A binder at this site had to suit two kinds of surface at once: a helical face where positive charges lay among hydrophobic side chains, and a neighbouring patch of loops and strand rich in aspartate. The target was a polymerase nucleotidyl transferase domain-containing protein from the Bacteroidota/Chlorobiota group, and the binder was a nanobody. All structures and binding outcomes here were computed from models, and none was measured.

Target sequence: MENKEYIKPVELIKEYLAEQGINVSGLFLFGSRARGDNNPDSDYDLMIVVDKDFQQGEKRKLVSKIYKHLIENDSVLNIDLVIKPIEYYNWESQNIGFLSYSVKKEGILV

Starting nanobody: EVQLVESGGGVVQPGGSLRLSCVASRITLSEDAVAWYRQTPGNQRDWLATIFDDGSTKYADSVKGRFTVSRDNAKNTVYLQMNSLRPEDTALYYCRDLIRGYWGQGTLVTVSS

Co-folded model of the target and the binder:
């Protein structure tokens, strides 16, 4: 991995989720940054696969808390977060047309 | 389909003030963290401020004390009040819904002496 500016945000995300008792089954860089065809100003697309079911609004609140944690620790890189329960990831990654399919084929485990 | 539209940009003299607006359609902004960014040509977008769903705010050091982010839930709008503007604040300003990943189209602020 030649550009590693996403490593600290990834570590912060893993630390925060562990503190919340949430098991991270996988964390993937995907999109143009993973393929290497990005612009300098491209976002970092991250998929977080978790072993947790979400009730209404719960995923939204978790994403908000992750961003707050990143900002509090001076991680202000342009990151797009996608959180997937592992059951959805496992099924979707086997079916063309889903984002998780592309992530399984071309994503970088980080 | 979600749309975020920034407005309120313009030309202002150094020391002046502007208030930017970010209006959303099809989502209730009070449920989402919303951030402001700015971009100059050839550079990455710089984070400026975020207002969270619980009403708390965070600011980049470069704008702390000069910029204030606020929310008006009745109008489904997030504001960026920019005071004591400097020439280095000249940029294209974006709002972003951090939960859904959407960006606005941007509004241009020019601070010129």
């Amino acid at each position: 991995m030649e550009n590693k500016e996403y490593i600290k945000p990834v570590e912060l995300i893993k630390e925060y989720l562990a503190e919340q008792g949430i098991n991270v089954s996988g964390l993937f860089l995907f999109g143009s940054r993973a393929r290497g065809d990005n612009n300098p100003d491209s976002d970092y697309d991250l998929m977080i696969v978790v072993d947790k079911d979400f009730q209404q609004g719960e995923k939204r609140k978790l994403v908000s808390k992750i961003y707050k944690h990143l900002i509090e620790n001076d991680s202000v890189l342009n990151i797009d977060l996608v959180i997937k329960p592992i059951e959805y990831y496992n099924w979707e990654s086997q079916n063309i047309g889903f984002l998780s399919y592309s992530v399984k084929k071309e994503g970088i485990l980080v | 389909e979600v749309q975020l539209v920034e407005s309120g940009g313009g030309v202002v003299q150094p020391g002046g003030s502007l208030r930017l607006s970010c209006v959303a359609s099809r989502i209730t902004l009070s449920e989402d963290a919303v951030a402001w960014y700015r971009q100059t040509p050839g550079n990455q977008r710089d984070w400026l401020a975020t207002i969270f769903d619980d009403g708390s705010t965070k600011y980049a050091d470069s704008v702390k004390g000069r910029f204030t982010v606020s929310r008006d839930n009745a109008k489904n709008t997030v504001y960026l009040q920019m005071n004591s503007l400097r020439p280095e604040d000249t940029a294209l300003y974006y709002c972003r819904d951090l939960i859904r990943g959407y960006w606005g189209q941007g509004t241009l602020v020019t601070v010129s002496s």

Residues are numbered sequentially along each chain, not by an antibody scheme. Each candidate was built on, and compared with, the template, meaning the best design up to that point.

The first candidate, R100W, replaced a CDR3 arginine that lay near the like charge of target R60. Adding it was predicted to weaken binding. The complex could not be modelled reliably, so the new contacts were unknown. Any relief of repulsion may have been outweighed by the bulk of tryptophan.

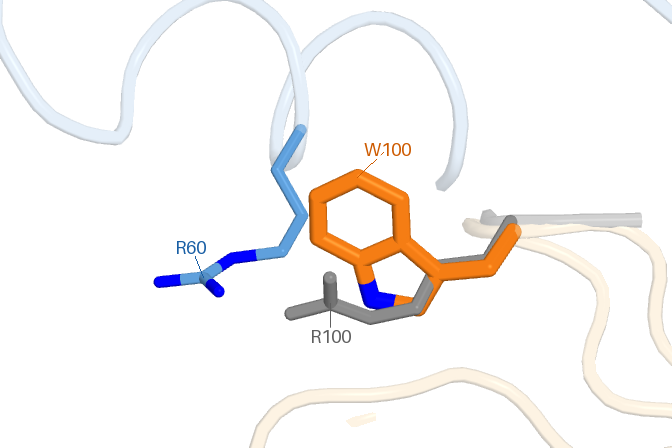
R100W beside target R60, with the old side chain in gray, the new one in orange and the target in blue. In every panel, a dashed line is a polar contact in that particular model; only those that persist from model to model count as bonds in the text.

In D32Y+F52S, CDR1 gave up an aspartate that formed a salt bridge with target R60, and CDR2 a phenylalanine that rested against target Y67 and K68. The variant showed a predicted loss of affinity, and its placement was uncertain. Losing either the charge or the ring could have been responsible.

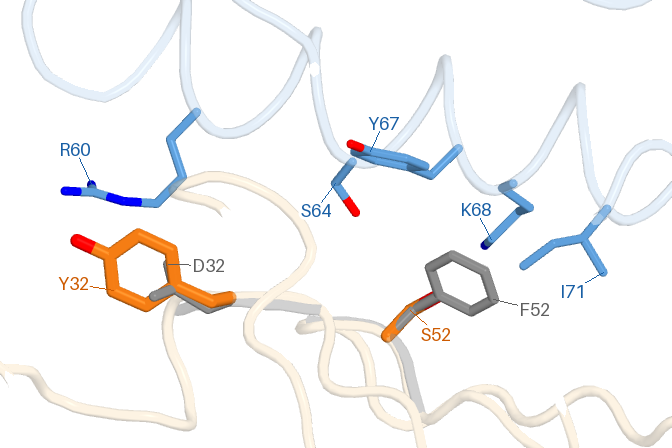
D32Y+F52S laid onto the template's pose, with target R60, S64, Y67, K68 and I71.

F52N changed that same ring, the neighbour of target Y67 and K68, on its own. Its computed effect on binding was negative, and no dependable pose emerged. A small polar amide probably could not cover a tyrosine ring and the hydrocarbon stem of a lysine as phenylalanine had.

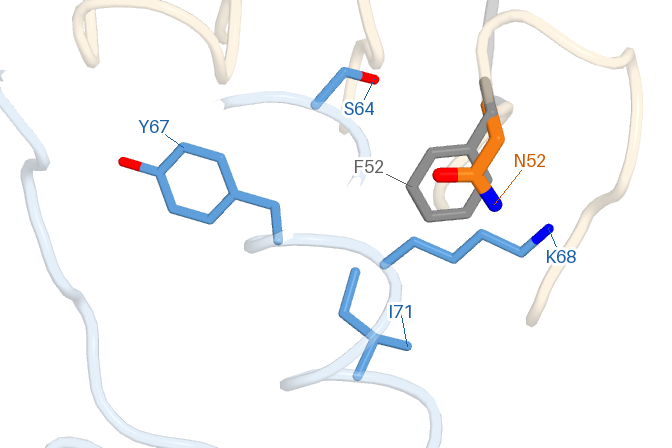
F52N with target S64, Y67, K68 and I71.

F52I+D54N put a branched hydrophobic side chain in place of the ring and neutralized the CDR2 aspartate paired with target K68. Carrying both, the binder was predicted to be impaired relative to the template. With its position unresolved, the altered shape and the missing charge were both plausible causes.

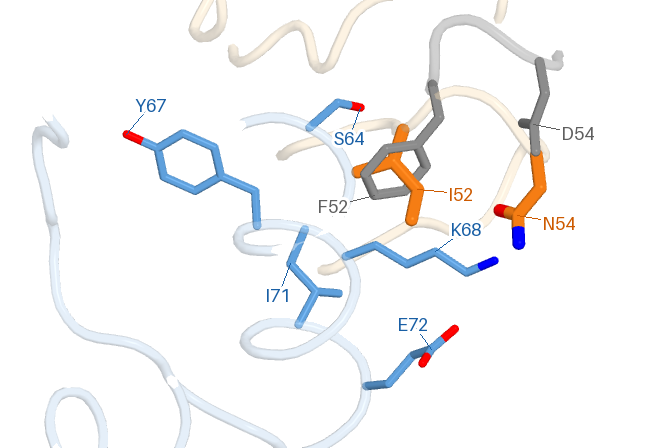
F52I+D54N with target S64, Y67, K68, I71 and E72.

E31I+D54A removed acids that formed salt bridges with target R60 and K68, respectively. Were it adopted, the target would be expected to be held more weakly. The model settled on no trustworthy arrangement. This basic face probably favored acidic partners, although the cost could not be divided between the replacements.

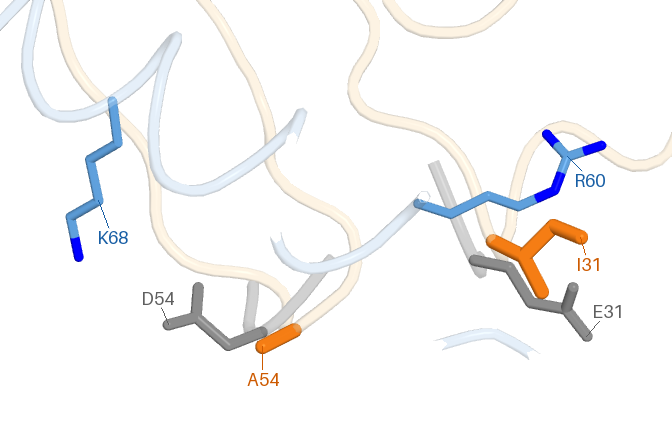
E31I+D54A with target R60 and K68.

R96N addressed the acidic patch, where the CDR3 arginine paired with target D43 and D80 and hydrogen-bonded to the backbone of target I79. The prediction flagged it as probably looser than the template, without a reliable pose. Asparagine, short and neutral, presumably could neither reach the aspartates nor balance their charge.

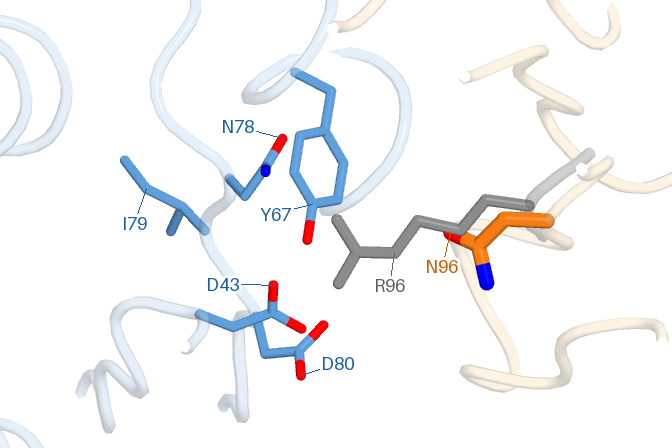
R96N with target D43, Y67, N78, I79 and D80.

L98F enlarged a CDR3 leucine that lay against target Y67. Adding the ring was expected to make binding weaker. The binder could not be placed with confidence, but one possible explanation was that the space beside the tyrosine was too tight for a rigid aromatic group.

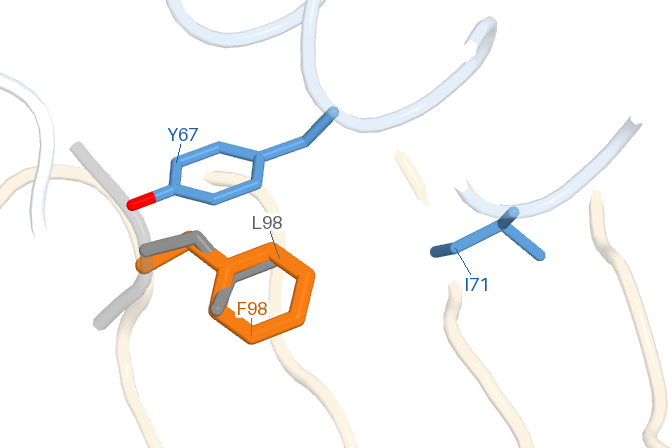
L98F with target Y67 and I71.

One position along, I99F replaced an isoleucine in contact with target R60, V63 and S64. This variant gave a predicted gain in affinity and became the template. The phenylalanine lay against target K59, R60 and V63, while a salt bridge between framework R45 and target D43 disappeared. The broader ring probably covered the valine and the stems of the basic residues well enough to offset that loss.

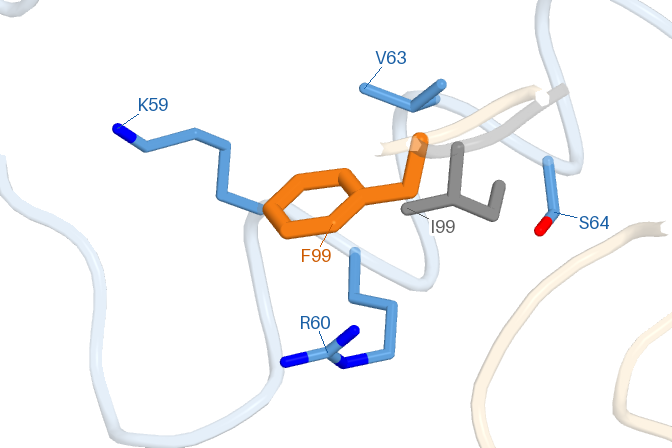
I99F with target K59, R60, V63 and S64.

F52W+F99M enlarged the ring beside target Y67 and K68 and exchanged the ring against target K59, R60 and V63 for a flexible chain. The predicted effect was strongly negative, and no credible pose was found. Tryptophan may have crowded the helix, methionine may have covered it less well, or both.

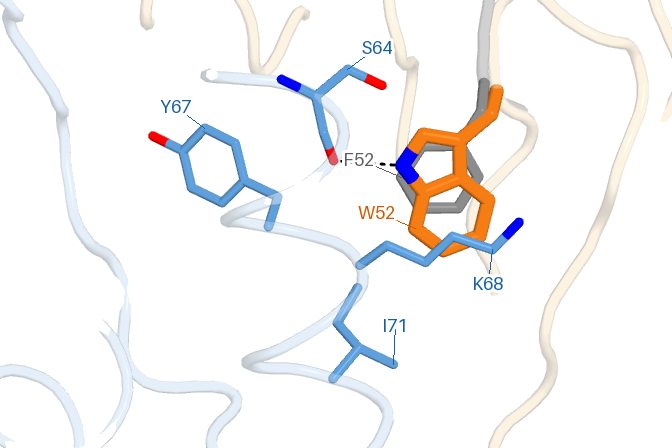
F52W with target S64, Y67, K68 and I71.

K58Y replaced a CDR2 lysine that touched target I71 and formed a salt bridge with target E72. Carrying it, the binder was improved in predicted binding, and it became the template. The tyrosine lay across target K68, I71 and E72 and hydrogen-bonded to the glutamate. Binder T50 and F52 also gained contact with target I71, while binder D53 lost a hydrogen bond to target S64. Fuller burial of the isoleucine, with a polar link to the glutamate retained, was apparently worth more than the ion pair.

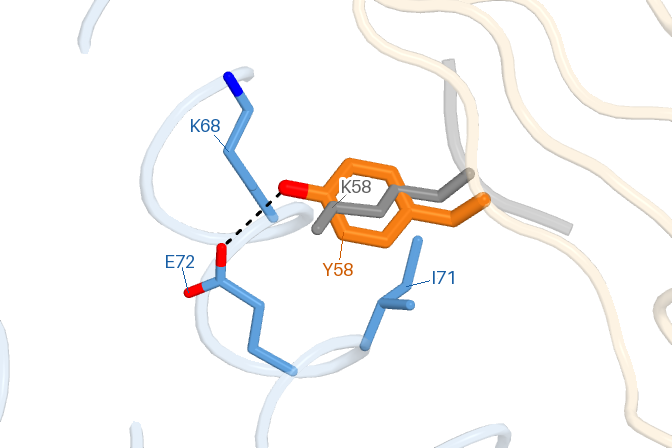
K58Y with target K68, I71 and E72.

D53E+R100S lengthened a CDR2 acid, by then paired with target K61, and removed the arginine near target R60. With this pair adopted, the target was expected to be held more tightly, and both replacements were carried forward. E53 hydrogen-bonded to target S64, while S100 made no lasting contact. The longer acid may have helped, as may relieving repulsion without the bulk of the earlier tryptophan, but neither replacement was tried alone.

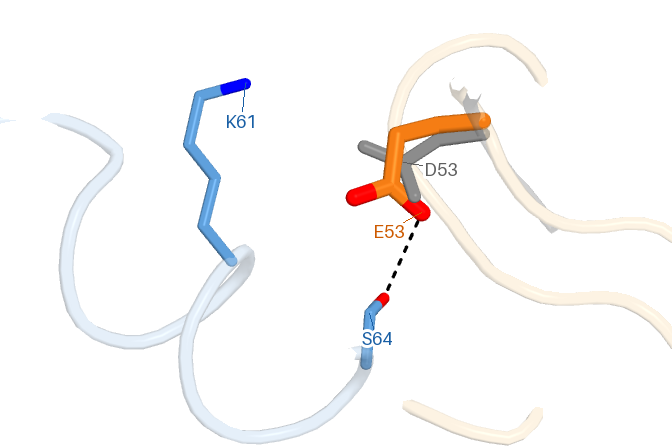
D53E with target K61 and S64.

A33S+F52A changed a CDR1 alanine that only grazed target S64, together with the ring that now spanned target S64, Y67, K68 and I71. It was flagged as probably much looser than the template, and its pose was uncertain. Stripping the ring to a methyl group was the likelier cause, given the result for F52N, though the serine could have contributed.

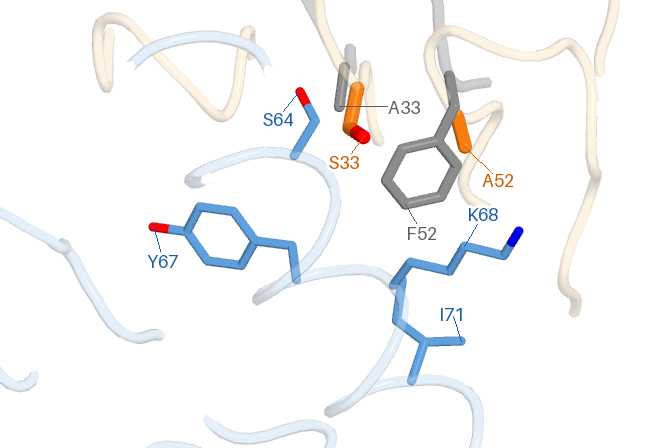
A33S+F52A with target S64, Y67, K68 and I71.

E53K reversed the charge of the residue hydrogen-bonded to target S64. Adding it was predicted to weaken binding. The lysine found no stable partner, and binder E31 lost its salt bridge with target R60. A positive charge was probably unwelcome near target K61, on a face that had accepted both aspartate and glutamate here.

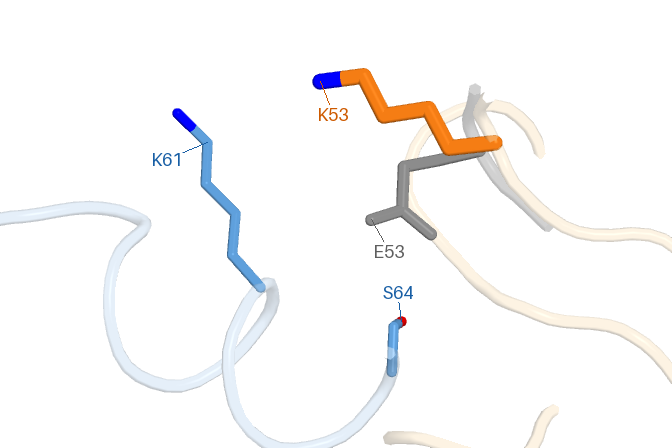
E53K with target K61 and S64.

D32N+Y58R neutralized an acid paired with target R60 and replaced the tyrosine lying over target K68, I71 and E72. The variant showed a large predicted loss of affinity. N32 still hydrogen-bonded to target R60, and R58 formed a salt bridge with target E72, but it also brought positive charge close to target K68. Binder F52 lost contact with target Y67 and I71. Repulsion, poorer packing and the weaker link to the target's arginine could all have played a part.

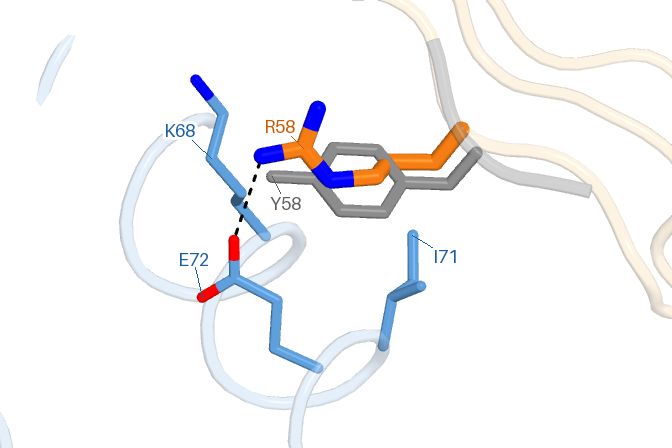
Y58R with target K68, I71 and E72.

A33P+R96K altered the alanine at the edge of target S64 and the arginine that engaged target D43, D80 and the I79 backbone. Its computed effect was positive, and it became the template. P33 sat against target S64, and K96 kept the salt bridges while hydrogen-bonding to target N78. The backbone of binder L98 gained a hydrogen bond to target Y67, and framework W103 engaged target D43 and N78, although framework Q44 lost contact with target D41. Proline may have stiffened CDR1, and lysine, which kept the charge that asparagine had lacked, may have let CDR3 settle closer. Their contributions could not be separated.

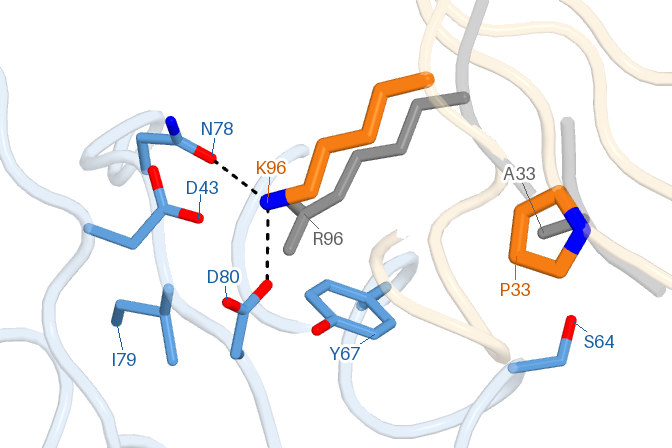
A33P+R96K with target D43, S64, Y67, N78, I79 and D80.

E31W+D32W exchanged both CDR1 acids paired with target R60 for large aromatic residues. Carrying them, the binder was predicted to be impaired. W32 lay against the arginine, while W31 hardly reached it. Contact with a ring seemed a poor substitute for charge pairing at this spot.

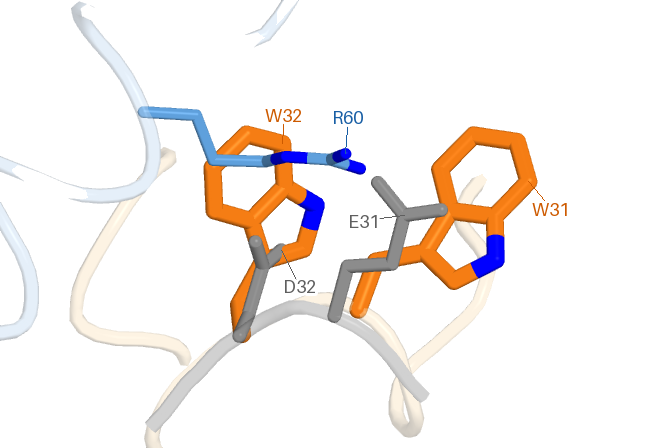
E31W+D32W with target R60.

L98M replaced the leucine that touched target Y67 and hydrogen-bonded to it through the backbone. Were it adopted, the target would be expected to be held about equally tightly, so the template stayed. Methionine kept the side-chain contact but not the hydrogen bond. A flexible chain of similar size apparently fitted where phenylalanine had not, though the contacts did not explain why the lost bond cost so little.

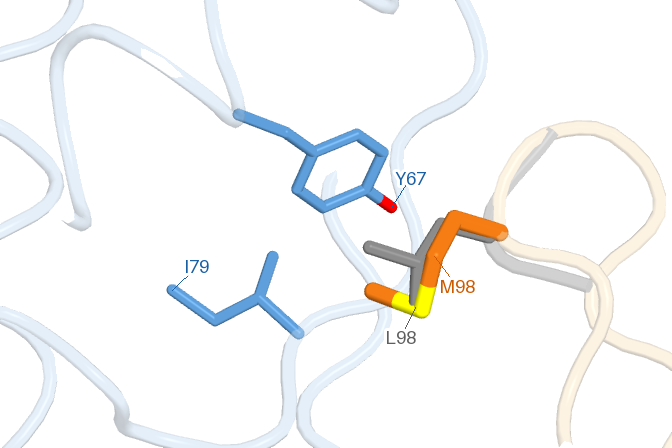
L98M with target Y67 and I79.

The best design overall carried A33P+D53E+K58Y+R96K+I99F+R100S. It was predicted to bind far better than the starting nanobody, and its interface was modelled with confidence.

Final nanobody: EVQLVESGGGVVQPGGSLRLSCVASRITLSEDPVAWYRQTPGNQRDWLATIFEDGSTYYADSVKGRFTVSRDNAKNTVYLQMNSLRPEDTALYYCKDLFSGYWGQGTLVTVSS

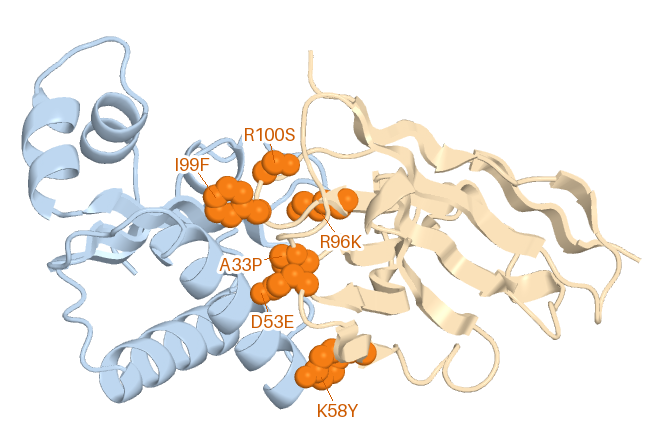
The final complex, with the target in pale blue, the binder in pale orange and the side chains that differ from the start as orange spheres.

On the helical face, the predictions favored well-fitted rings: binder F52 over target Y67, K68 and I71, binder Y58 reaching target I71 and E72, and binder F99 against target R60 and V63. Every candidate that changed F52 fared worse, although only asparagine was tried alone. Binder position 98 suited leucine or methionine beside target Y67.

Around that core, they favored acids at binder positions 31 and 32 for target R60, at 54 for target K68, and at 53 near target K61 and S64. The acidic patch called for a long, positive side chain at binder position 96 to meet target D43 and D80. Proline at 33 and serine at 100 belonged to the best design, each supported only as part of a pair. In the framework, W47 covered target I71 and V76, while Y37, Q39 and W103 supplied hydrogen bonds to the target's loops.

The predictions argued against trading away the binder's acids, placing positive charge at 53 or probably at 58, putting a short neutral residue at 96, and adding bulky rings at 98 or 100.